A tyrosine on one helix of the target, a KTSC domain-containing protein from Pseudomonadota, meets both helices of a 66-residue minibinder. Around it lie more aromatic rings, a glycine and several positively charged side chains.

Target: MSKLSAINMQQIESSQIHSIGHDSVSNTLAIRFKSKGEPAALYHYKNVSADEYAAFSGAESIGSHFYRNIKADTDRYPFQRINEKKDDE

Starting binder: SLAEIRREKRQLKKKKKMLEKIVKMLKKKGKKGAEEVEALEAELAEIRFQIQSLDDVEKEEEAANQ

The two are predicted to dock like this:
Amino acid sequence: MSKLSAINMQQIESSQIHSIGHDSVSNTLAIRFKSKGEPAALYHYKNVSADEYAAFSGAESIGSHFYRNIKADTDRYPFQRINEKKDDE
Amino acid sequence: SLAEIRREKRQLKKKKKMLEKIVKMLKKKGKKGAEEVEALEAELAEIRFQIQSLDDVEKEEEAANQ
């Protein structure tokens, strides 16, 4: 089981989000947030089906959609910050 | 409801301000706390997204109620 298999990311126009992606095998939504205008933290949200990702990524307001449909149910869509500093040891 | 949305937004703004103060204190310690600063800045980025998202939801709910 690859732990942090690269999920293909697509850049979007957002002041808070750099890119989003989805892995249909693991049903994982990936969001890379911005900090000070630059790509920063990567988060994974579990149990997001391909249909749910299509609705999210195609929404007119990704933020409103995320809050109403994913963030509202954290028990169904657990999430974690992905630690990317392992290269430093 | 609008009341719940506004309450949650207030709580997030309060948490954001608290975390920003902690990050400033940790940065004054130099390399000590660098790992925690990175984690807190990641959390801040997610909180800023939540606040913006709640602003959008609030405006949508206000328009629907008017």

Every structure and outcome here comes from computation, not from measurement. Each mutant is made from, and compared with, the running best binder.

In which direction does E46H push binding, given that the glutamate rests against target F33 and Y43? Upward, by prediction, and this mutant becomes the running best. The histidine keeps those contacts, reaches target F79 and hydrogen-bonds to Y45. A ring with polar nitrogens probably suits this aromatic patch better than a carboxylate does.

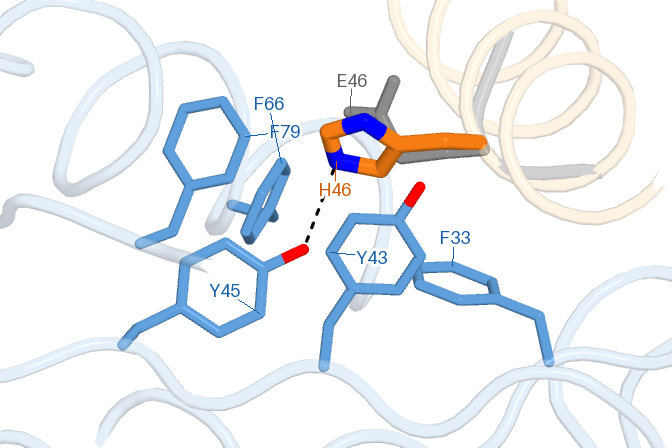
E46H beside target F33, Y43, Y45 and F79, with the old side chain gray, the new one orange and target residues blue. Here and below, any dashes link polar atoms that lie close in one sampled model; a bond that most other predictions lack is treated as absent in the text.

Do M25K, K32E, H46E and S53A favour or disfavour binding? Binder M25 and K32 make no lasting target contact, H46 occupies the aromatic patch, and S53 touches target G63 and Y67, hydrogen-bonding to the glycine's backbone. The edits are predicted to disfavour it. Glutamate gains a salt bridge to target K71 but gives up Y45 and F79, while alanine loses the backbone bond and Y67. Undoing the histidine likely explains at least part of the decline.

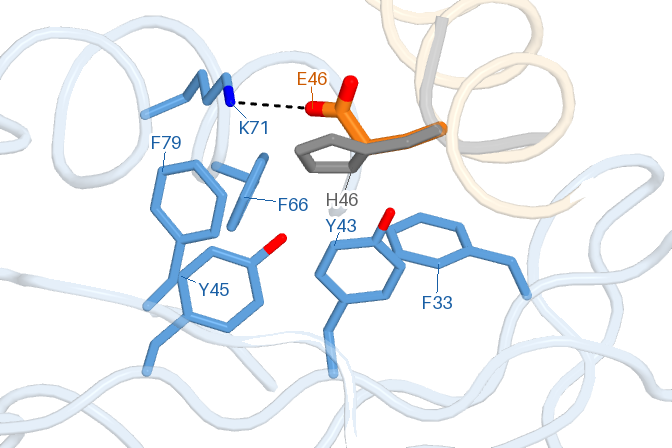
H46E among target F33, Y43, Y45, K71 and F79.

Is the A42R, S53V, V57L mutant expected to be a stronger binder? Binder A42 lies against target R81 and makes a backbone hydrogen bond to Y43; binder S53 meets target G63 and Y67, and binder V57 meets target S64 and R68. No, it is predicted to be far weaker. No reliable bound arrangement emerges, perhaps because larger side chains crowd closely fitting positions.

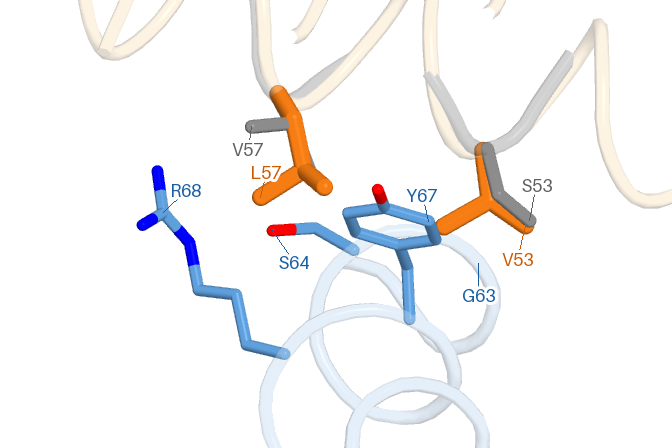
V57L and S53V, overlaid on the earlier pose, near target G63, S64, Y67 and R68.

Do F49W, Q52E and L54T improve complementarity? The phenylalanine nestles among target Q16, I17, F33, G63 and F66, the glutamine touches Q16, and the leucine touches Y67. Yes, predicted binding improves, and these edits carry forward. Tryptophan also reaches target I62, glutamate adds a hydrogen bond to S15, and threonine stays on Y67. Binder E8 gains a salt bridge to target K71, while binder S53 and D56 lose their hydrogen bonds. Fuller packing may help, though no single edit can take the credit here.

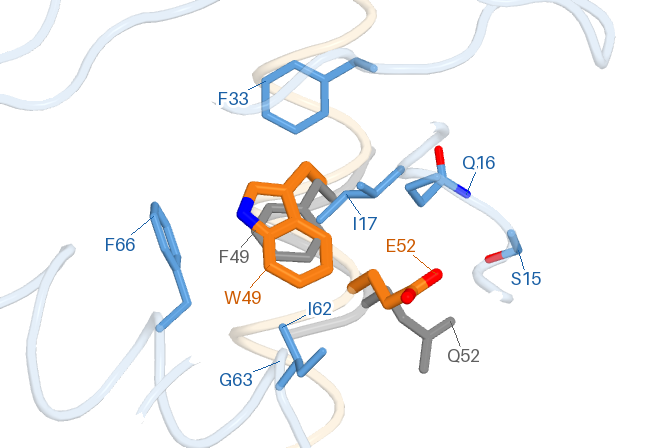
F49W and Q52E with target S15, Q16, F33, I62 and F66.

True or false: do I5M, E38G and A45I strengthen predicted binding? The old residues respectively touch target Y67, lean on K85, and graze F33 and K34. False; modelled binding weakens. Methionine keeps target Y67 and isoleucine settles against F33 and S35, but glycine leaves K85. Binder E8 also loses its packing against target Y67, and binder E52 its bond to target S15. Glycine may loosen the helix, or isoleucine may shift it.

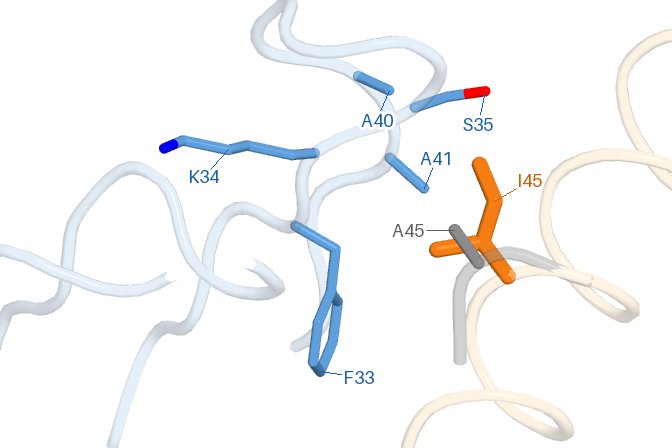
A45I near target F33, K34 and S35.

Are A39D, A42V, Q50D and D56Q a good or bad idea for binding? Binder A39 brushes target R81, binder A42 sits by target Y43 and R81, and the glutamine and aspartate touch target K71 and G63 respectively. Bad: expected affinity drops sharply. With no dependable complex to inspect, crowding by valine is only one possible cause.

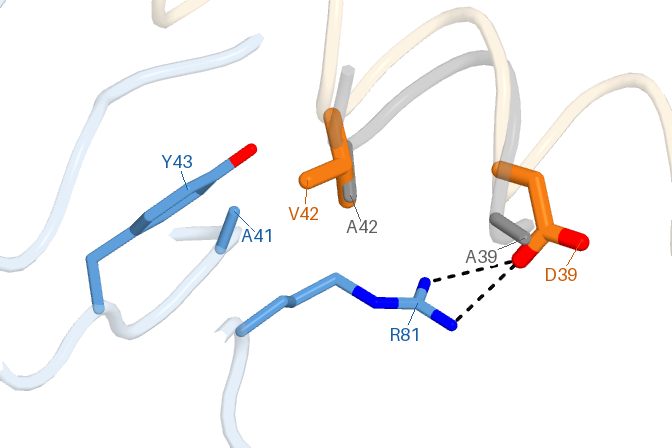
A42V and A39D beside target A41, Y43 and R81.

Which way do E8K, A42S and S53A move binding? The glutamate hydrogen-bonds to target Y67 and pairs with K71, the alanine adjoins Y43 and R81, and the serine rests on G63. Steeply downward, in the prediction, leaving the binder's placement uncertain. Lysine could repel target K71, but its effect cannot be separated from the others.

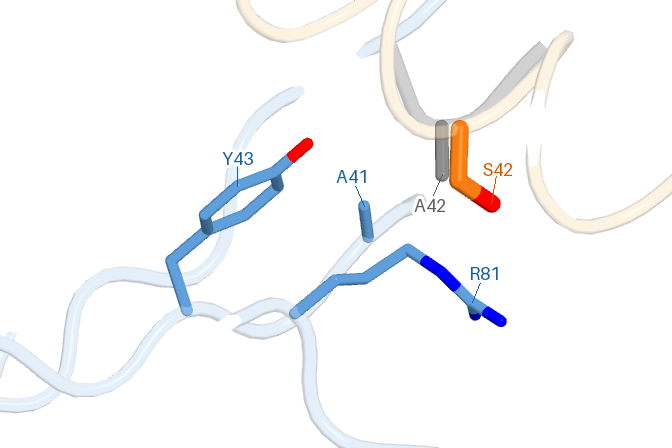
A42S with target A41, Y43 and R81.

Does A39E, replacing an alanine that only skims target R81, favour or disfavour binding? It is predicted to do neither, so the running best stands. Glutamate forms a salt bridge with that arginine, but the cost of taking charges out of water may cancel the gain.

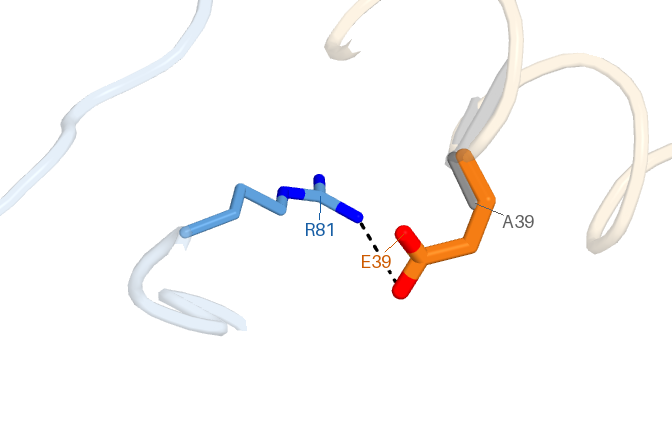
A39E beside target R81.

Is the A34Q, H46Q, R48Y, V57I mutant predicted to bind more strongly? Binder A34 has no regular partner and H46 fills the aromatic patch; the arginine grazes target Q16 and S35, and the valine meets S64, Y67 and R68. No, computed binding is much weaker, with no trustworthy placement. Losing the histidine ring or enlarging the valine could contribute.

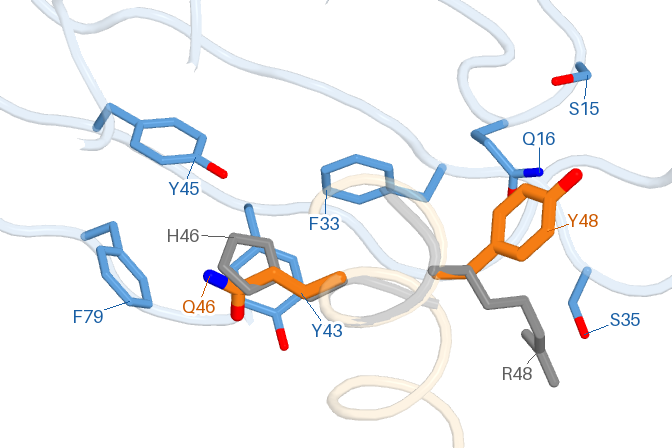
H46Q and R48Y, superimposed on the earlier pose, near target Q16, F33, Y43 and Y45.

Do A42L, E43D, D56N and E61L improve the fit? In order, the old residues contact target Y43 and R81, brush Y43, touch G63, and form a salt bridge with R68. No, predicted binding worsens greatly. Binder L42 presses against target A40, A41 and R81, the new aspartate bonds to Y43 and R81, and asparagine adds S64, but binder L61 forfeits the salt bridge. That loss, or bulk at binder position 42, may outweigh the additions.

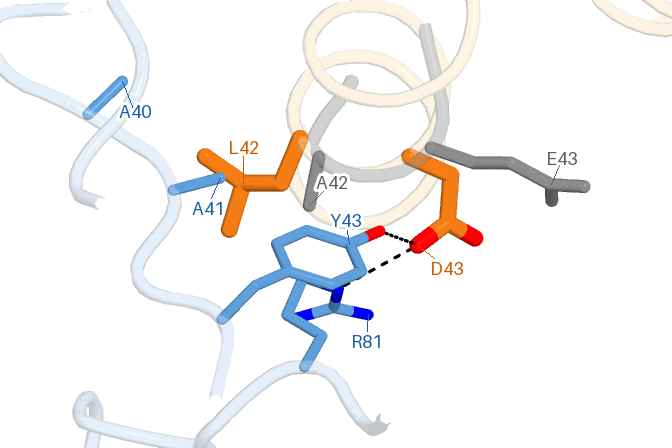
A42L and E43D against target A40, A41, Y43 and R81.

Is it true that E4K, E8D, K17A and A39E strengthen computed binding? Binder E4 and K17 have no lasting target contact, binder E8 engages target Y67 and K71, and the alanine skims R81. True, modelled binding improves, making this the running best. Aspartate holds target Y67 without the K71 bridge, lysine grazes Y67, and the new glutamate only brushes R81; binder A17 remains uninvolved. These contacts do not explain the gain.

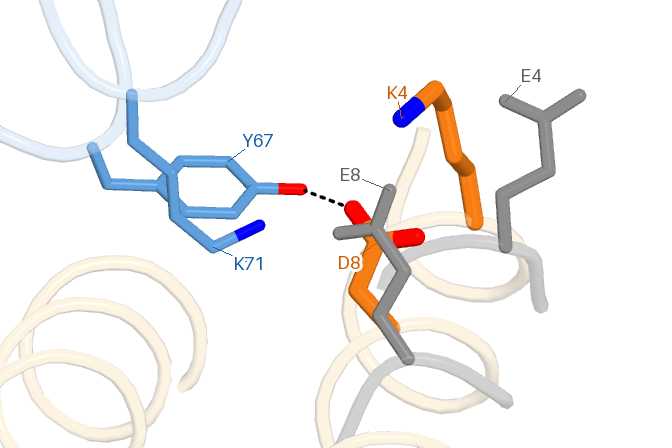
E8D and E4K near target Y67 and K71.

What about A17E, H46F, W49F and S53A: good or bad for binding? The alanine has no steady partner, histidine bonds to target Y45, tryptophan reaches I62, and serine touches G63. Bad, with a large fall in predicted affinity. Binder F46 adds target F66 but cannot hydrogen-bond to Y45, binder F49 misses target I62, and binder D8 loses its packing against target Y67. The ring swaps are plausible causes, since contacts at the other edited positions are unchanged.

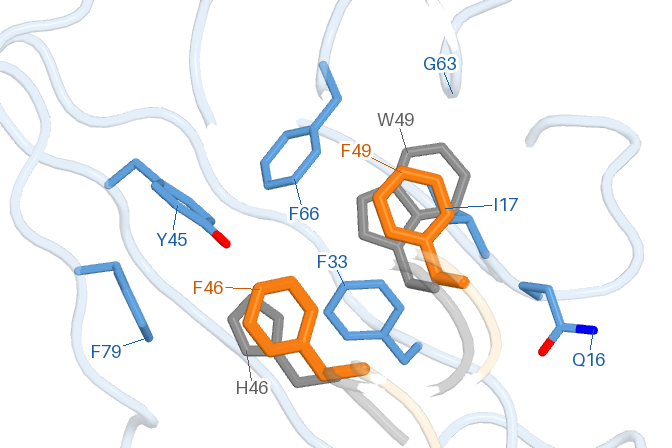
W49F and H46F among target F33, Y45, F66 and F79.

In which direction do R48K, Q50N, S53L and E60R push binding? Arginine skirts target Q16, K34 and S35, glutamine touches K71, serine touches G63, and glutamate bonds to S64 and R68. Far downward, by computation, with no convincing complex. Leucine may not fit against target G63, and the new arginine may repel R68.

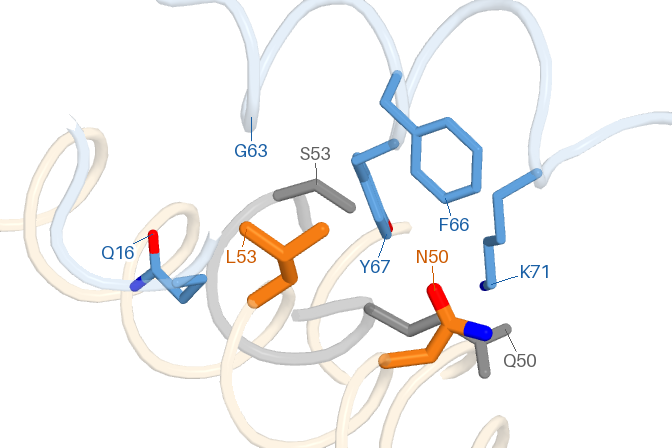
S53L and Q50N near target G63, Y67 and K71.

Do I5V, W49F and T54V help or hinder binding? Isoleucine and threonine both touch target Y67, while tryptophan extends to I62. They are expected to hinder it. Both valines keep target Y67, but phenylalanine falls short of I62. That loss may outweigh new contacts from binder L12, E38 and S53 to target K71, K85 and G63 respectively.

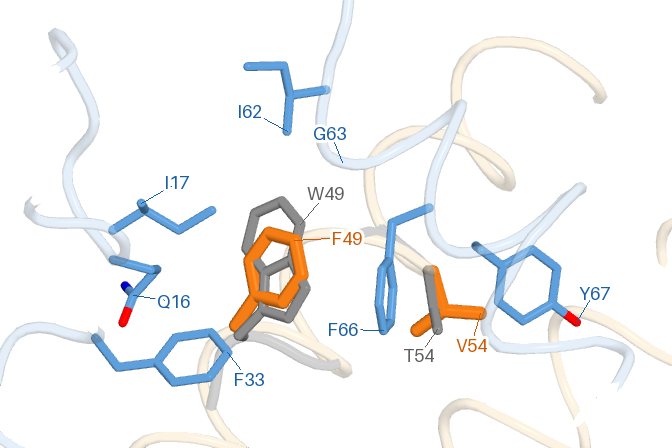
W49F and T54V with target F33, I62, F66 and Y67.

Is the L12Q, E39V, D56N, V57F mutant predicted to be a tighter binder? Leucine grazes target K71, glutamate R81, and aspartate S61, G63 and S64, while valine nests among S64, Y67 and R68. No, it is modelled as far weaker and cannot be placed reliably. An oversized ring at the valine's position is a reasonable suspect.

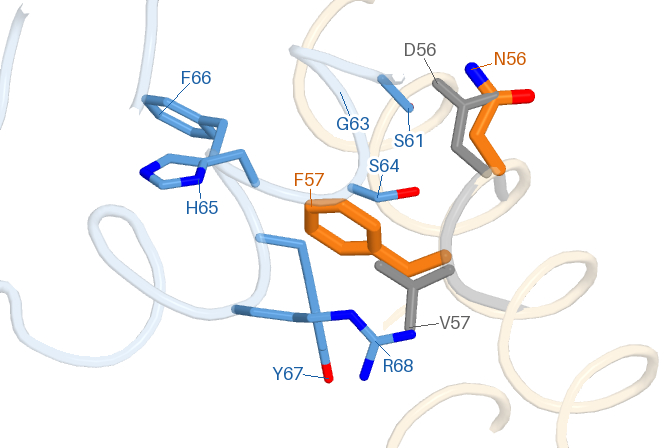
V57F and D56N, laid over the earlier pose, by target S61, S64, Y67 and R68.

Does W49F alone improve complementarity where tryptophan contacts target Q16, I17, F33, I62, G63 and F66? No, predicted binding worsens. Phenylalanine keeps all but I62, and binder S53 regains its bond to the backbone of target G63. This isolates the tryptophan's benefit, which probably comes from filling the pocket more fully.

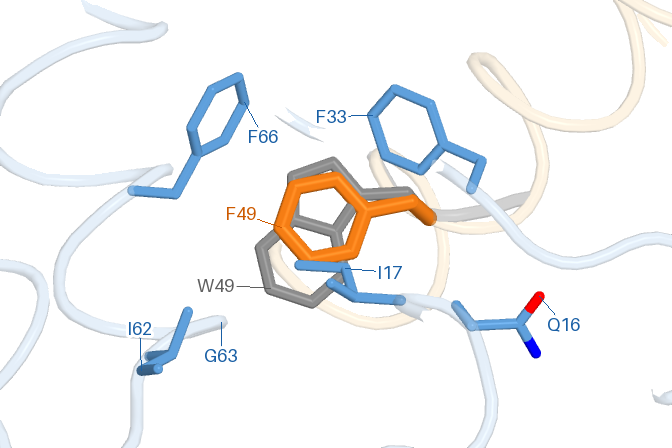
W49F amid target Q16, I17, F33, I62, G63 and F66.

True or false: does E39R, replacing a glutamate in faint contact with target R81, strengthen modelled binding? False; computed binding is essentially unchanged, and the edit is not kept. Arginine likewise only brushes target R81, and binder E38 loses its salt bridge to it. Charge at this peripheral position seems to matter little.

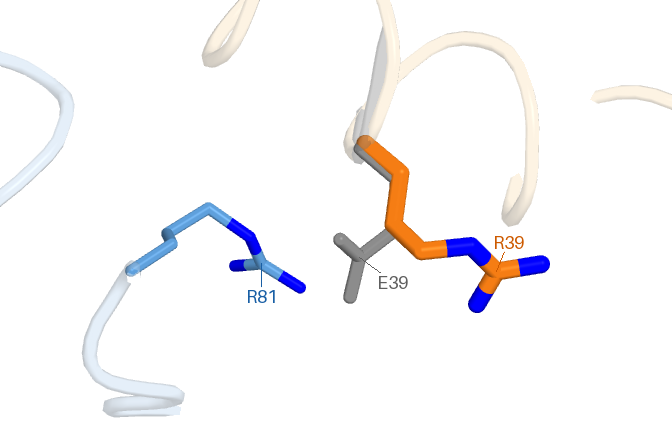
E39R beside target R81.

The best design overall carries E4K, E8D, K17A, A39E, E46H, F49W, Q52E and L54T. It is predicted to bind far better than the start, with a confidently modelled interface.

Final binder: SLAKIRRDKRQLKKKKAMLEKIVKMLKKKGKKGAEEVEELEAELAHIRWQIESTDDVEKEEEAANQ

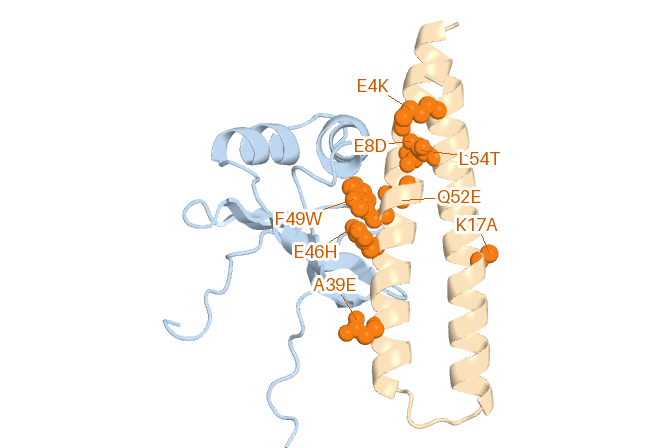
The final complex, with the target pale blue, the binder pale orange and side chains changed from the start as orange spheres.

The predictions favour an interface carried by the binder's second helix. Position 46 does best with histidine, a ring that packs among target F33, Y43 and F79 while hydrogen-bonding to Y45. Position 49 prefers tryptophan, large enough to reach target I62. Around them, binder I5, D8, T54 and V57 gather on target Y67, binder E52 bonds to target S15, and the acidic binder residues E60 and E61 pair with target R68, though none of these is tested alone.

They also favour keeping binder A42, S53 and V57 compact, and avoiding positive charge at binder positions 8 and 60. Every mutant that enlarges the former or reverses the latter fares far worse, always alongside other edits. Binder position 39 tolerates either charge, and an added salt bridge there brings no predicted gain by itself.